User: The target is the sulfurtransferase complex subunit TusB from Saccharospirillum.

Target sequence: MAFLTLTQPPTPRQLALFHVWLTSEDRLLLREDARVMIWQPNPTEAQGYIRESDAQALGGERHPDWALINDADWVEMTQQQHPVVTW

Starting nanobody: QVQLQESGGGLVQAGGSLRLSCAASGYISSAKAMGWYRQAPGKEREFVAAILSSGSTYYADSVKGRFTISRDNAKNTVYLQMNSLKPEDTAVYYCAALYRDGRRRRYWGQGTQVTVSS

Predicted structure:
């Protein structure tokens, strides 16, 4: 399992890599410009997340594929012994 | 059971080159993807490069044109040739491999230190 942070929407080439590399055990957090993805289905096999504060700031509507996390969950996820990776 | 062992790290002057190796205990030709990640002190581990079983290669923007990933199936080894090294490349470099064996499994090496001095 890896915890991945995405800061911009992925290019088509990045999506092809994600299709091979990511699994359903991975977690994908949308940050920065990537947060625009919350209105579309998750294009990866990874479990999709957005921070609760970010979702509220964007108007509260989101596609069901993206789960909310709070600050405590964020800290807990980044403190696990699994690799935390930024793309 | 797959084990990955990195080697080839060390201290190098800016502008220099290093070649990292990742030896796999399993058949490297059966891995669906292999890659390199790096982690600088106080930072998250970041993607560097990947090579798929198809032979397709991928690179982070920060290393494109300077780093080359390759594999040698006869030696069960994946390489990262690092040229034009910069102080910003200083990190522990980790090899990773994805195998599909009834379920997807990702394996990590223990890491090798690369230090680039200015």
């Amino acid at each position: 399992m890896a915890f991945l942070t995405l800061t911009q929407p992925p290019t088509p080439r990045q999506l092809a890599l994600f299709h091979v590399w990511l699994t359903s055990e991975d977690r994908l957090l949308l940050r920065e410009d990537a947060r625009v993805m919350i209105w579309q289905p998750n294009p990866t096999e990874a479990q999709g997340y957005i921070r609760e504060s970010d979702a509220q700031a964007l108007g509260g509507e989101r596609h069901p594929d993206w789960a909310l996390i709070n600050d405590a969950d964020w800290v807990e996820m980044t403190q696990q012994q699994h690799p935390v990776v930024t793309w | 059971q797959v084990q990955l062992q990195e080697s080839g790290g060390g201290l190098v002057q800016a502008g220099g080159s290093l070649r990292l190796s990742c030896a796999a205990s399993g058949y490297i030709s059966s891995a669906k993807a292999m890659g390199w990640y790096r982690q600088a002190p106080g930072k998250e581990r970041e993607f560097v490069a990947a090579i798929l079983s198809s032979g397709s290669t991928y690179y982070a923007d920060s290393v494109k044109g300077r780093f080359t990933i390759s594999r040698d199936n006869a030696k069960n080894t994946v390489y990262l040739q690092m040229n034009s090294l910069k102080p910003e490349d200083t990190a522990v470099y980790y090899c990773a491999a994805l195998y599909r064996d009834g379920r997807r499994r990702r394996y990590w090496g223990q890491g090798t230190q690369v230090t680039v001095s200015s």

All structures and binding effects here are model predictions, so experiments might show something different.

The first trial is L52I+Y58D in the binder's CDR2 plus R106F in CDR3, numbering sequentially along each chain. The start has no reliable pose, so the old contacts are unknown. Would this variant bind weaker or stronger?

Expert: Weaker, the predictions suggest. It has no reliable pose either, so contacts cannot explain why. The start remains the current lead.

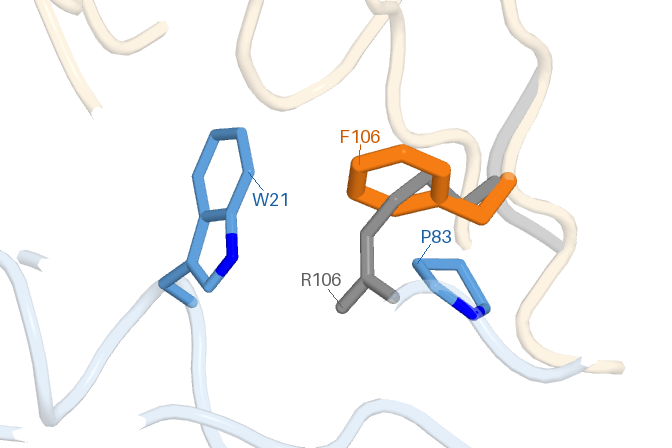
R106F near target W21 and P83, overlaid with the old side chain gray, the new one orange and target residues blue. Throughout, dashed lines are the polar contacts of just the one model drawn; the text goes by what most predictions agree on, which may be fewer bonds.

User: Label A33M+T57Q+R106V, one edit in each CDR, as gain, loss or neutral.

Expert: A predicted loss. The binder's placement stays uncertain, and no single edit can be blamed.

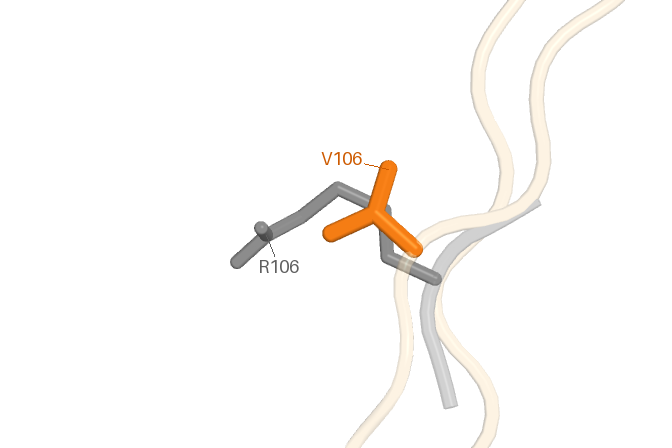
R106V, overlaid on the new pose, with no target residue close enough to draw.

User: A50M+L52R puts longer side chains and a positive charge in CDR2. Keep or toss?

Expert: Toss; predicted binding worsens, again without a dependable pose to interpret.

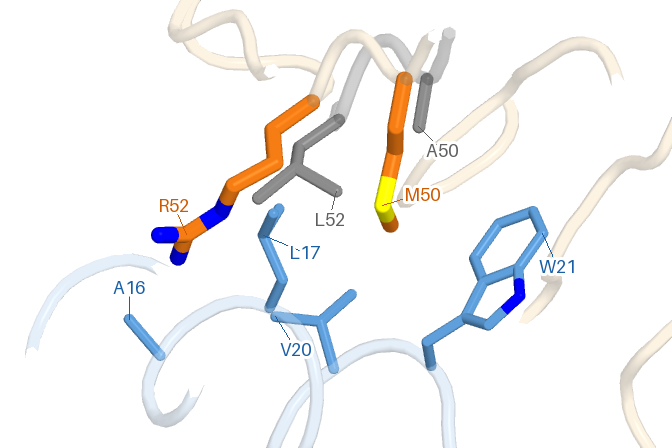
A50M+L52R beside target A16, L17, V20 and W21.

User: I'm curious whether R104M+R106Y, removing two positive charges from CDR3, holds the target more firmly.

Expert: No, less firmly in the model, which still cannot place the binder with confidence.

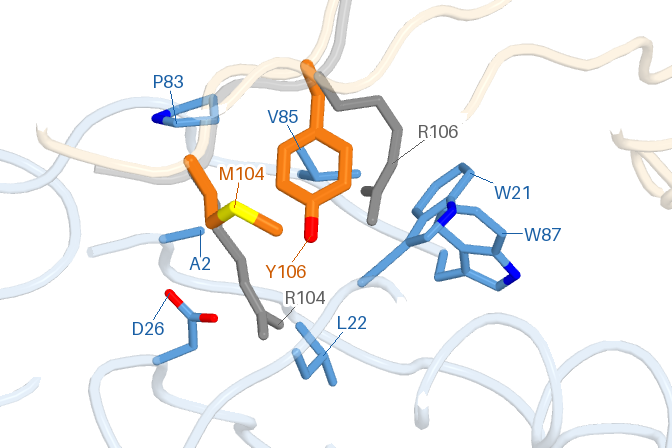
R104M+R106Y, overlaid near target residues including W21, L22, D26 and W87.

User: Is A33L+R106S, enlarging a CDR1 residue and shrinking one in CDR3, tolerated without loss of affinity?

Expert: No, predicted affinity is lost. There are no trustworthy contacts to show why.

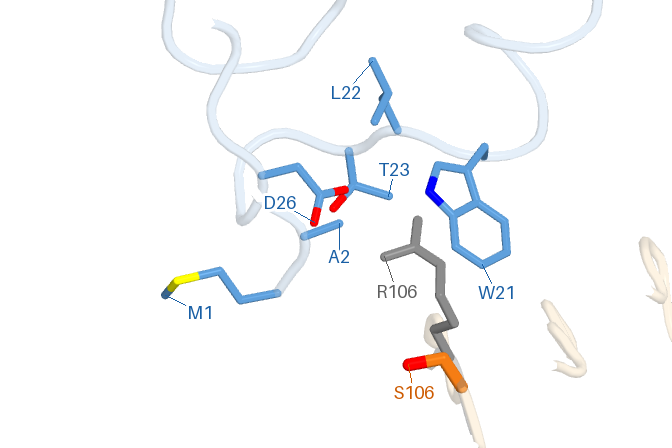
R106S near target residues including W21, L22, T23 and D26.

User: Would adding hydrophobic side chains to CDR1 and CDR3 with A33L+G35I+R104M make binding weaker or stronger?

Expert: Weaker, by prediction. The pose remains unresolved, and the start is still the current lead.

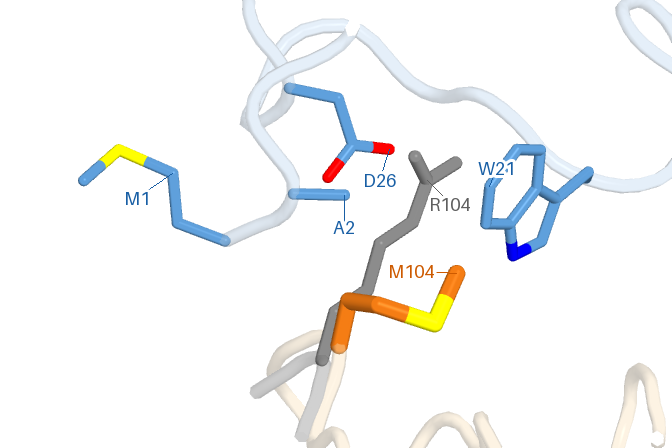
R104M, overlaid near target M1, A2, W21 and D26.

User: A33G+R104S shortens side chains in CDR1 and CDR3. Gain, loss or neutral?

Expert: A predicted gain, and both edits enter the current lead. A pose now emerges, with binder G33 grazing target W21 and binder S104 resting against target T23. Less bulk may let the loops settle onto the target, though the two edits' effects cannot be separated.

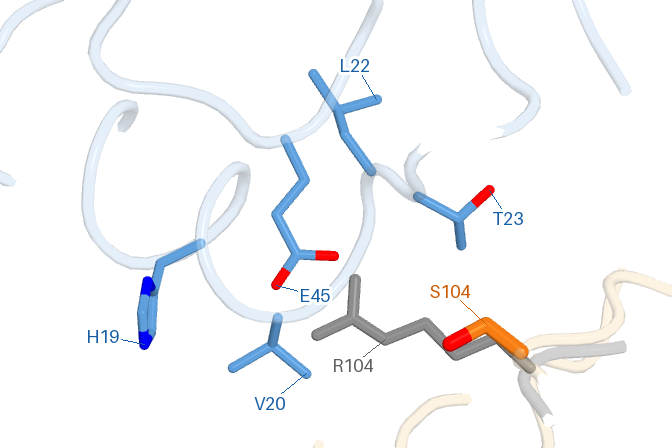
R104S beside target H19, V20, L22, T23 and E45.

User: Binder L52 in CDR2 lies against target L17 and V20, and binder L98 in CDR3 against target W21 and T23. L52F+L98F: keep or toss?

Expert: Toss; predicted binding worsens sharply, and the pose becomes uncertain. Both sites stay hydrophobic, so the likely problem is shape: at least one rigid ring may not fit where leucine does.

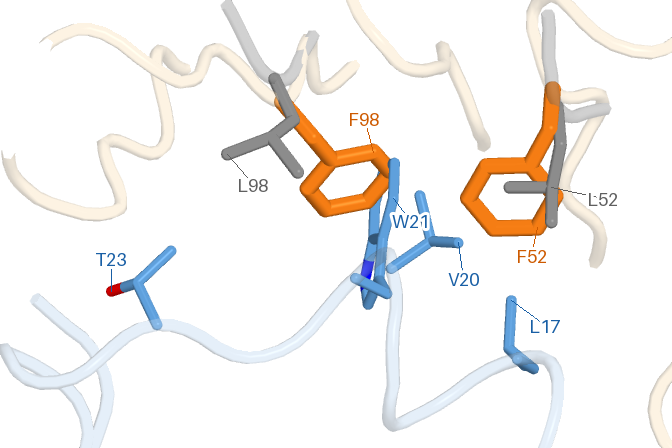
L52F+L98F laid onto the earlier pose, with target L17, V20, W21 and T23.

User: Binder A50 in CDR2 only brushes target L17, while binder L98 still meets target W21 and T23. Does A50T+L98I hold the target more firmly?

Expert: Yes, far more firmly in the model, so both edits join the current lead. Binder T50 sits against target W21 and hydrogen-bonds to it, while binder I98 covers target V20 and W21. These compact, branched side chains plausibly suit the helix surface, with threonine adding a polar partner for tryptophan.

The framework contacts shift too. Binder Y37 moves its hydrogen bond from target W21 to W87, and binder F47 gains a backbone-to-backbone bond with target T86. Binder E44 trades its hydrogen bond to T86 for packing, and binder T57 loses a backbone bond to target R13. The gain may reflect this whole reseating.

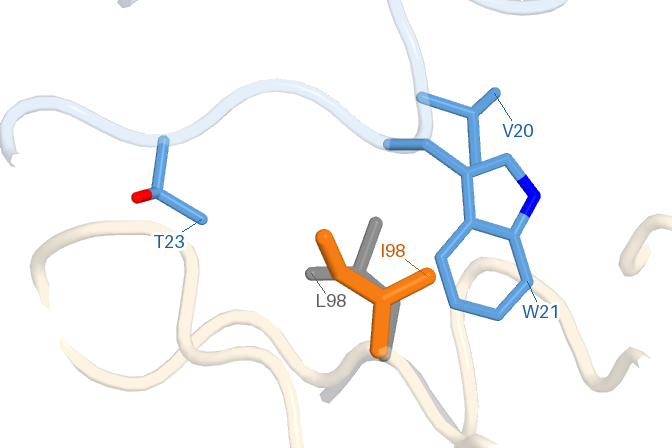
L98I, overlaid on the new pose, with target V20, W21 and T23.

User: Binder M34 in CDR1 and A97 in CDR3 skim target W21, and binder R105 skims target T23. Is M34L+A97M+R105D tolerated?

Expert: No, much predicted affinity is lost, along with any clear pose. Such light contacts do not explain this, though altered loop shape or the charge reversal might.

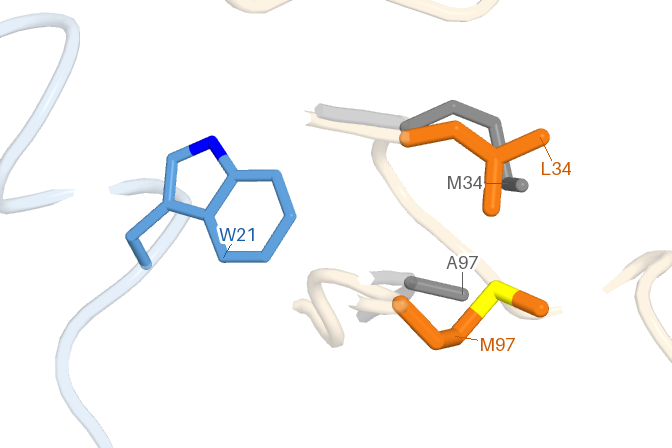
M34L+A97M laid onto the earlier pose, with target W21.

User: In the binder's CDR3, I98 covers target V20 and W21, S104 meets target T23 and hydrogen-bonds to target E45 through backbone and side chain, and R105 grazes T23. Would I98M+S104L+R105Y bind weaker or stronger?

Expert: Much weaker, by prediction, with no settled pose. Leucine lacks serine's hydroxyl, and flexible methionine may fit the helix less well than isoleucine, but any of the three edits could contribute.

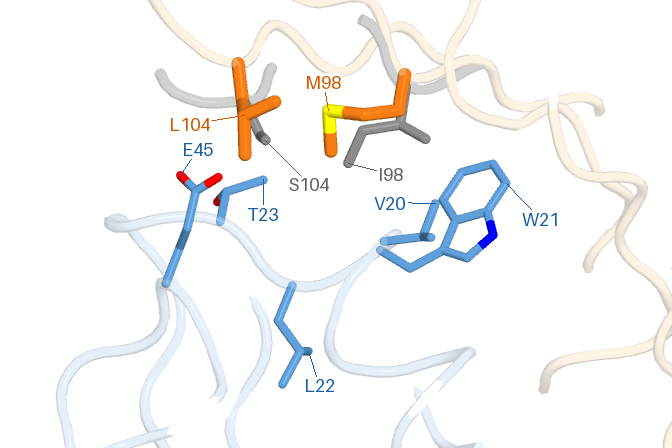
I98M+S104L laid onto the earlier pose, with target V20, W21, L22, T23 and E45.

User: Binder G33 lightly contacts target V20 and W21, binder T50 bonds to W21, and R103 in CDR3 brushes target S24 and E45. Label G33E+T50Q+R103Y as gain, loss or neutral.

Expert: A large predicted loss, leaving the placement uncertain. Glutamate may put a charge against a hydrophobic patch, and glutamine may be too long to reproduce threonine's bond.

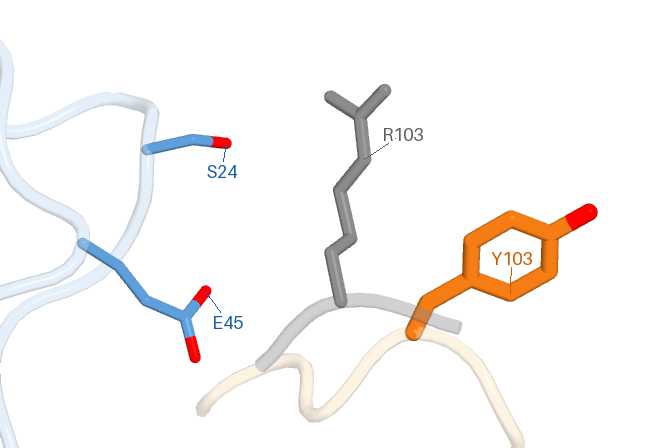
R103Y laid onto the earlier pose, with target S24 and E45.

User: Y59 in CDR2 makes a backbone hydrogen bond to target R13, and R100 in CDR3 forms a salt bridge with target E45. Y59W+R100Y: keep or toss?

Expert: Toss; computed binding worsens greatly. Neither new residue keeps a consistent contact with the target. Removing a positive partner for E45 without replacing it may hurt, as may the bulkier tryptophan.

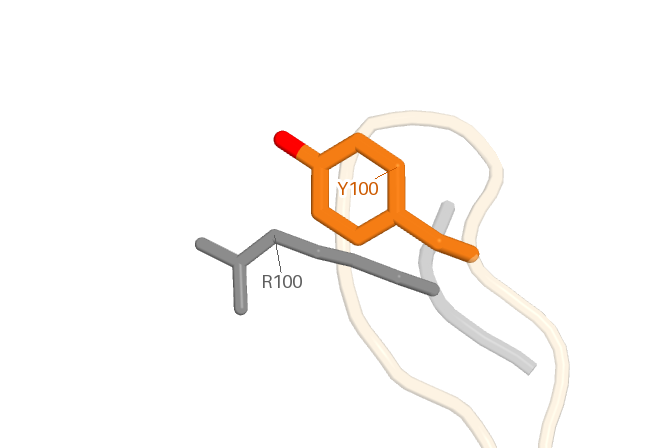
R100Y, overlaid on the new pose, with no target residue near enough to show.

User: In CDR3, A96 and R106 both lie against target W21. Binder R106 also hydrogen-bonds to W21's backbone and pairs with the charge of target D26. Does A96L+R106Q bind more firmly?

Expert: No, far less firmly in the model, and the pose is no longer dependable. Glutamine cannot keep the salt bridge, and leucine may crowd W21. Either could account for the loss.

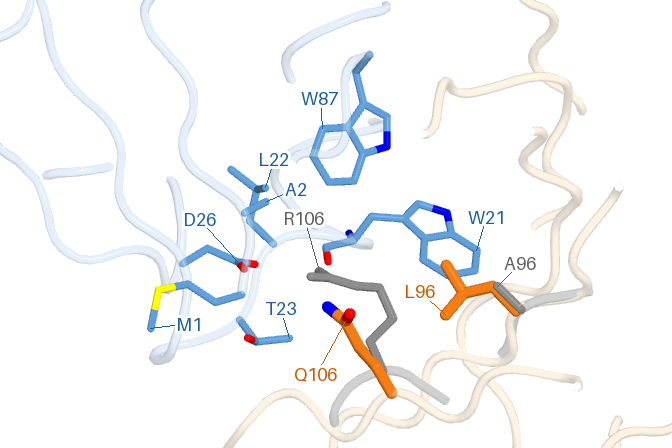
A96L+R106Q laid onto the earlier pose, near target residues including W21, D26 and W87.

User: Y58 in CDR2 rests on target R13, A16 and L17. Binder R100 and S104 both engage target E45, with S104 also against target T23. Is Y58H+R100K+S104R tolerated?

Expert: Yes, and predicted affinity even improves, so all three edits enter the current lead. Binder H58 keeps only the L17 contact, and K100 has no lasting one. Binder R104 takes over the salt bridge to target E45, lies along T23 and hydrogen-bonds to the target backbone at H19 and L22. Binder E44 also switches from packing against target T86 back to hydrogen-bonding.

Arginine's reach and multiple donors plausibly help, though this trial does not isolate it. R104 is also the starting residue, so the earlier gain with serine does not mean this position must be small.

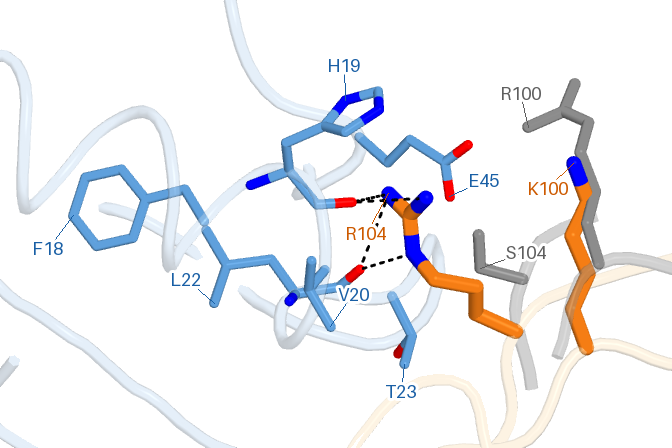
R100K+S104R beside target F18, H19, V20, L22, T23 and E45.

User: Binder G33 just reaches target V20 and W21, while binder I98 sits snugly on both. Would G33F+I98V bind weaker or stronger?

Expert: Much weaker, the predictions suggest. Binder F33 presses against target V20, W21 and W87, but the shorter V98 hardly reaches V20 and W21. The hydrogen bonds from binder T50 to target W21 and binder Y37 to target W87 disappear, as does binder F47's contact with target L17. The new ring may wedge the surfaces apart, or valine may leave a gap.

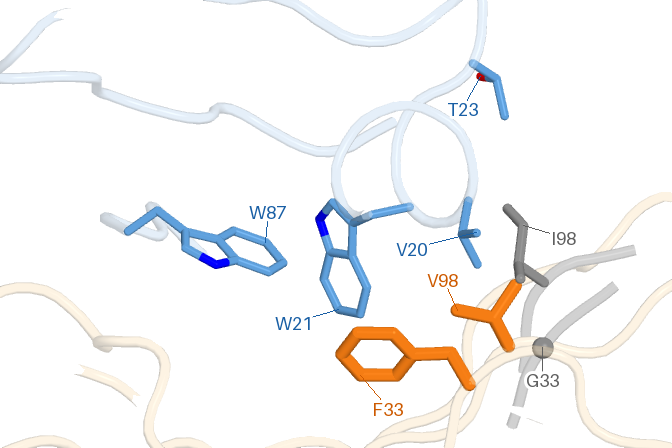
G33F+I98V beside target V20, W21, T23 and W87.

User: Which design is best overall, and what does this target want from a binder?

Expert: The best carries A33G+A50T+Y58H+L98I+R100K. It has a confident modelled interface and is predicted to bind far better than the start.

Final sequence: QVQLQESGGGLVQAGGSLRLSCAASGYISSAKGMGWYRQAPGKEREFVATILSSGSTHYADSVKGRFTISRDNAKNTVYLQMNSLKPEDTAVYYCAAIYKDGRRRRYWGQGTQVTVSS

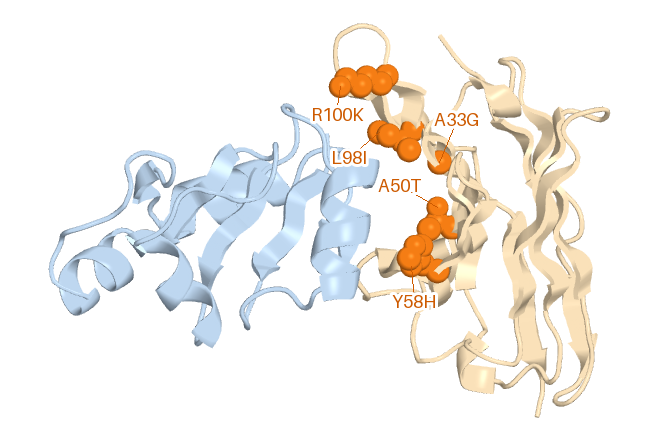
The final complex, with the target pale blue, the binder pale orange and side chains that differ from the start as orange spheres.

The predictions favor a close fit around target W21 and neighboring L17 and V20. On the binder, that means small A96, aliphatic L52 and I98, and a compact hydrogen-bonding T50, with H58 against L17. They also favor long, positive side chains that reach both acidic residues and backbone: binder R104 for target E45, and binder R106 for target D26.

The binder's framework holds target P83 through W87, using aromatic Y37, F47 and W108, a hydrogen bond from E44, and backbone pairing by R45 and F47. No trial edits these positions, so their importance is inferred from the pose.

The predictions disfavor variants that add bulk at binder positions 33, 50 or 96, put rings at 52 and 98, replace R106, or take away target E45's salt bridge. Every trial combines edits, so these are patterns across variants rather than proven effects of single residues.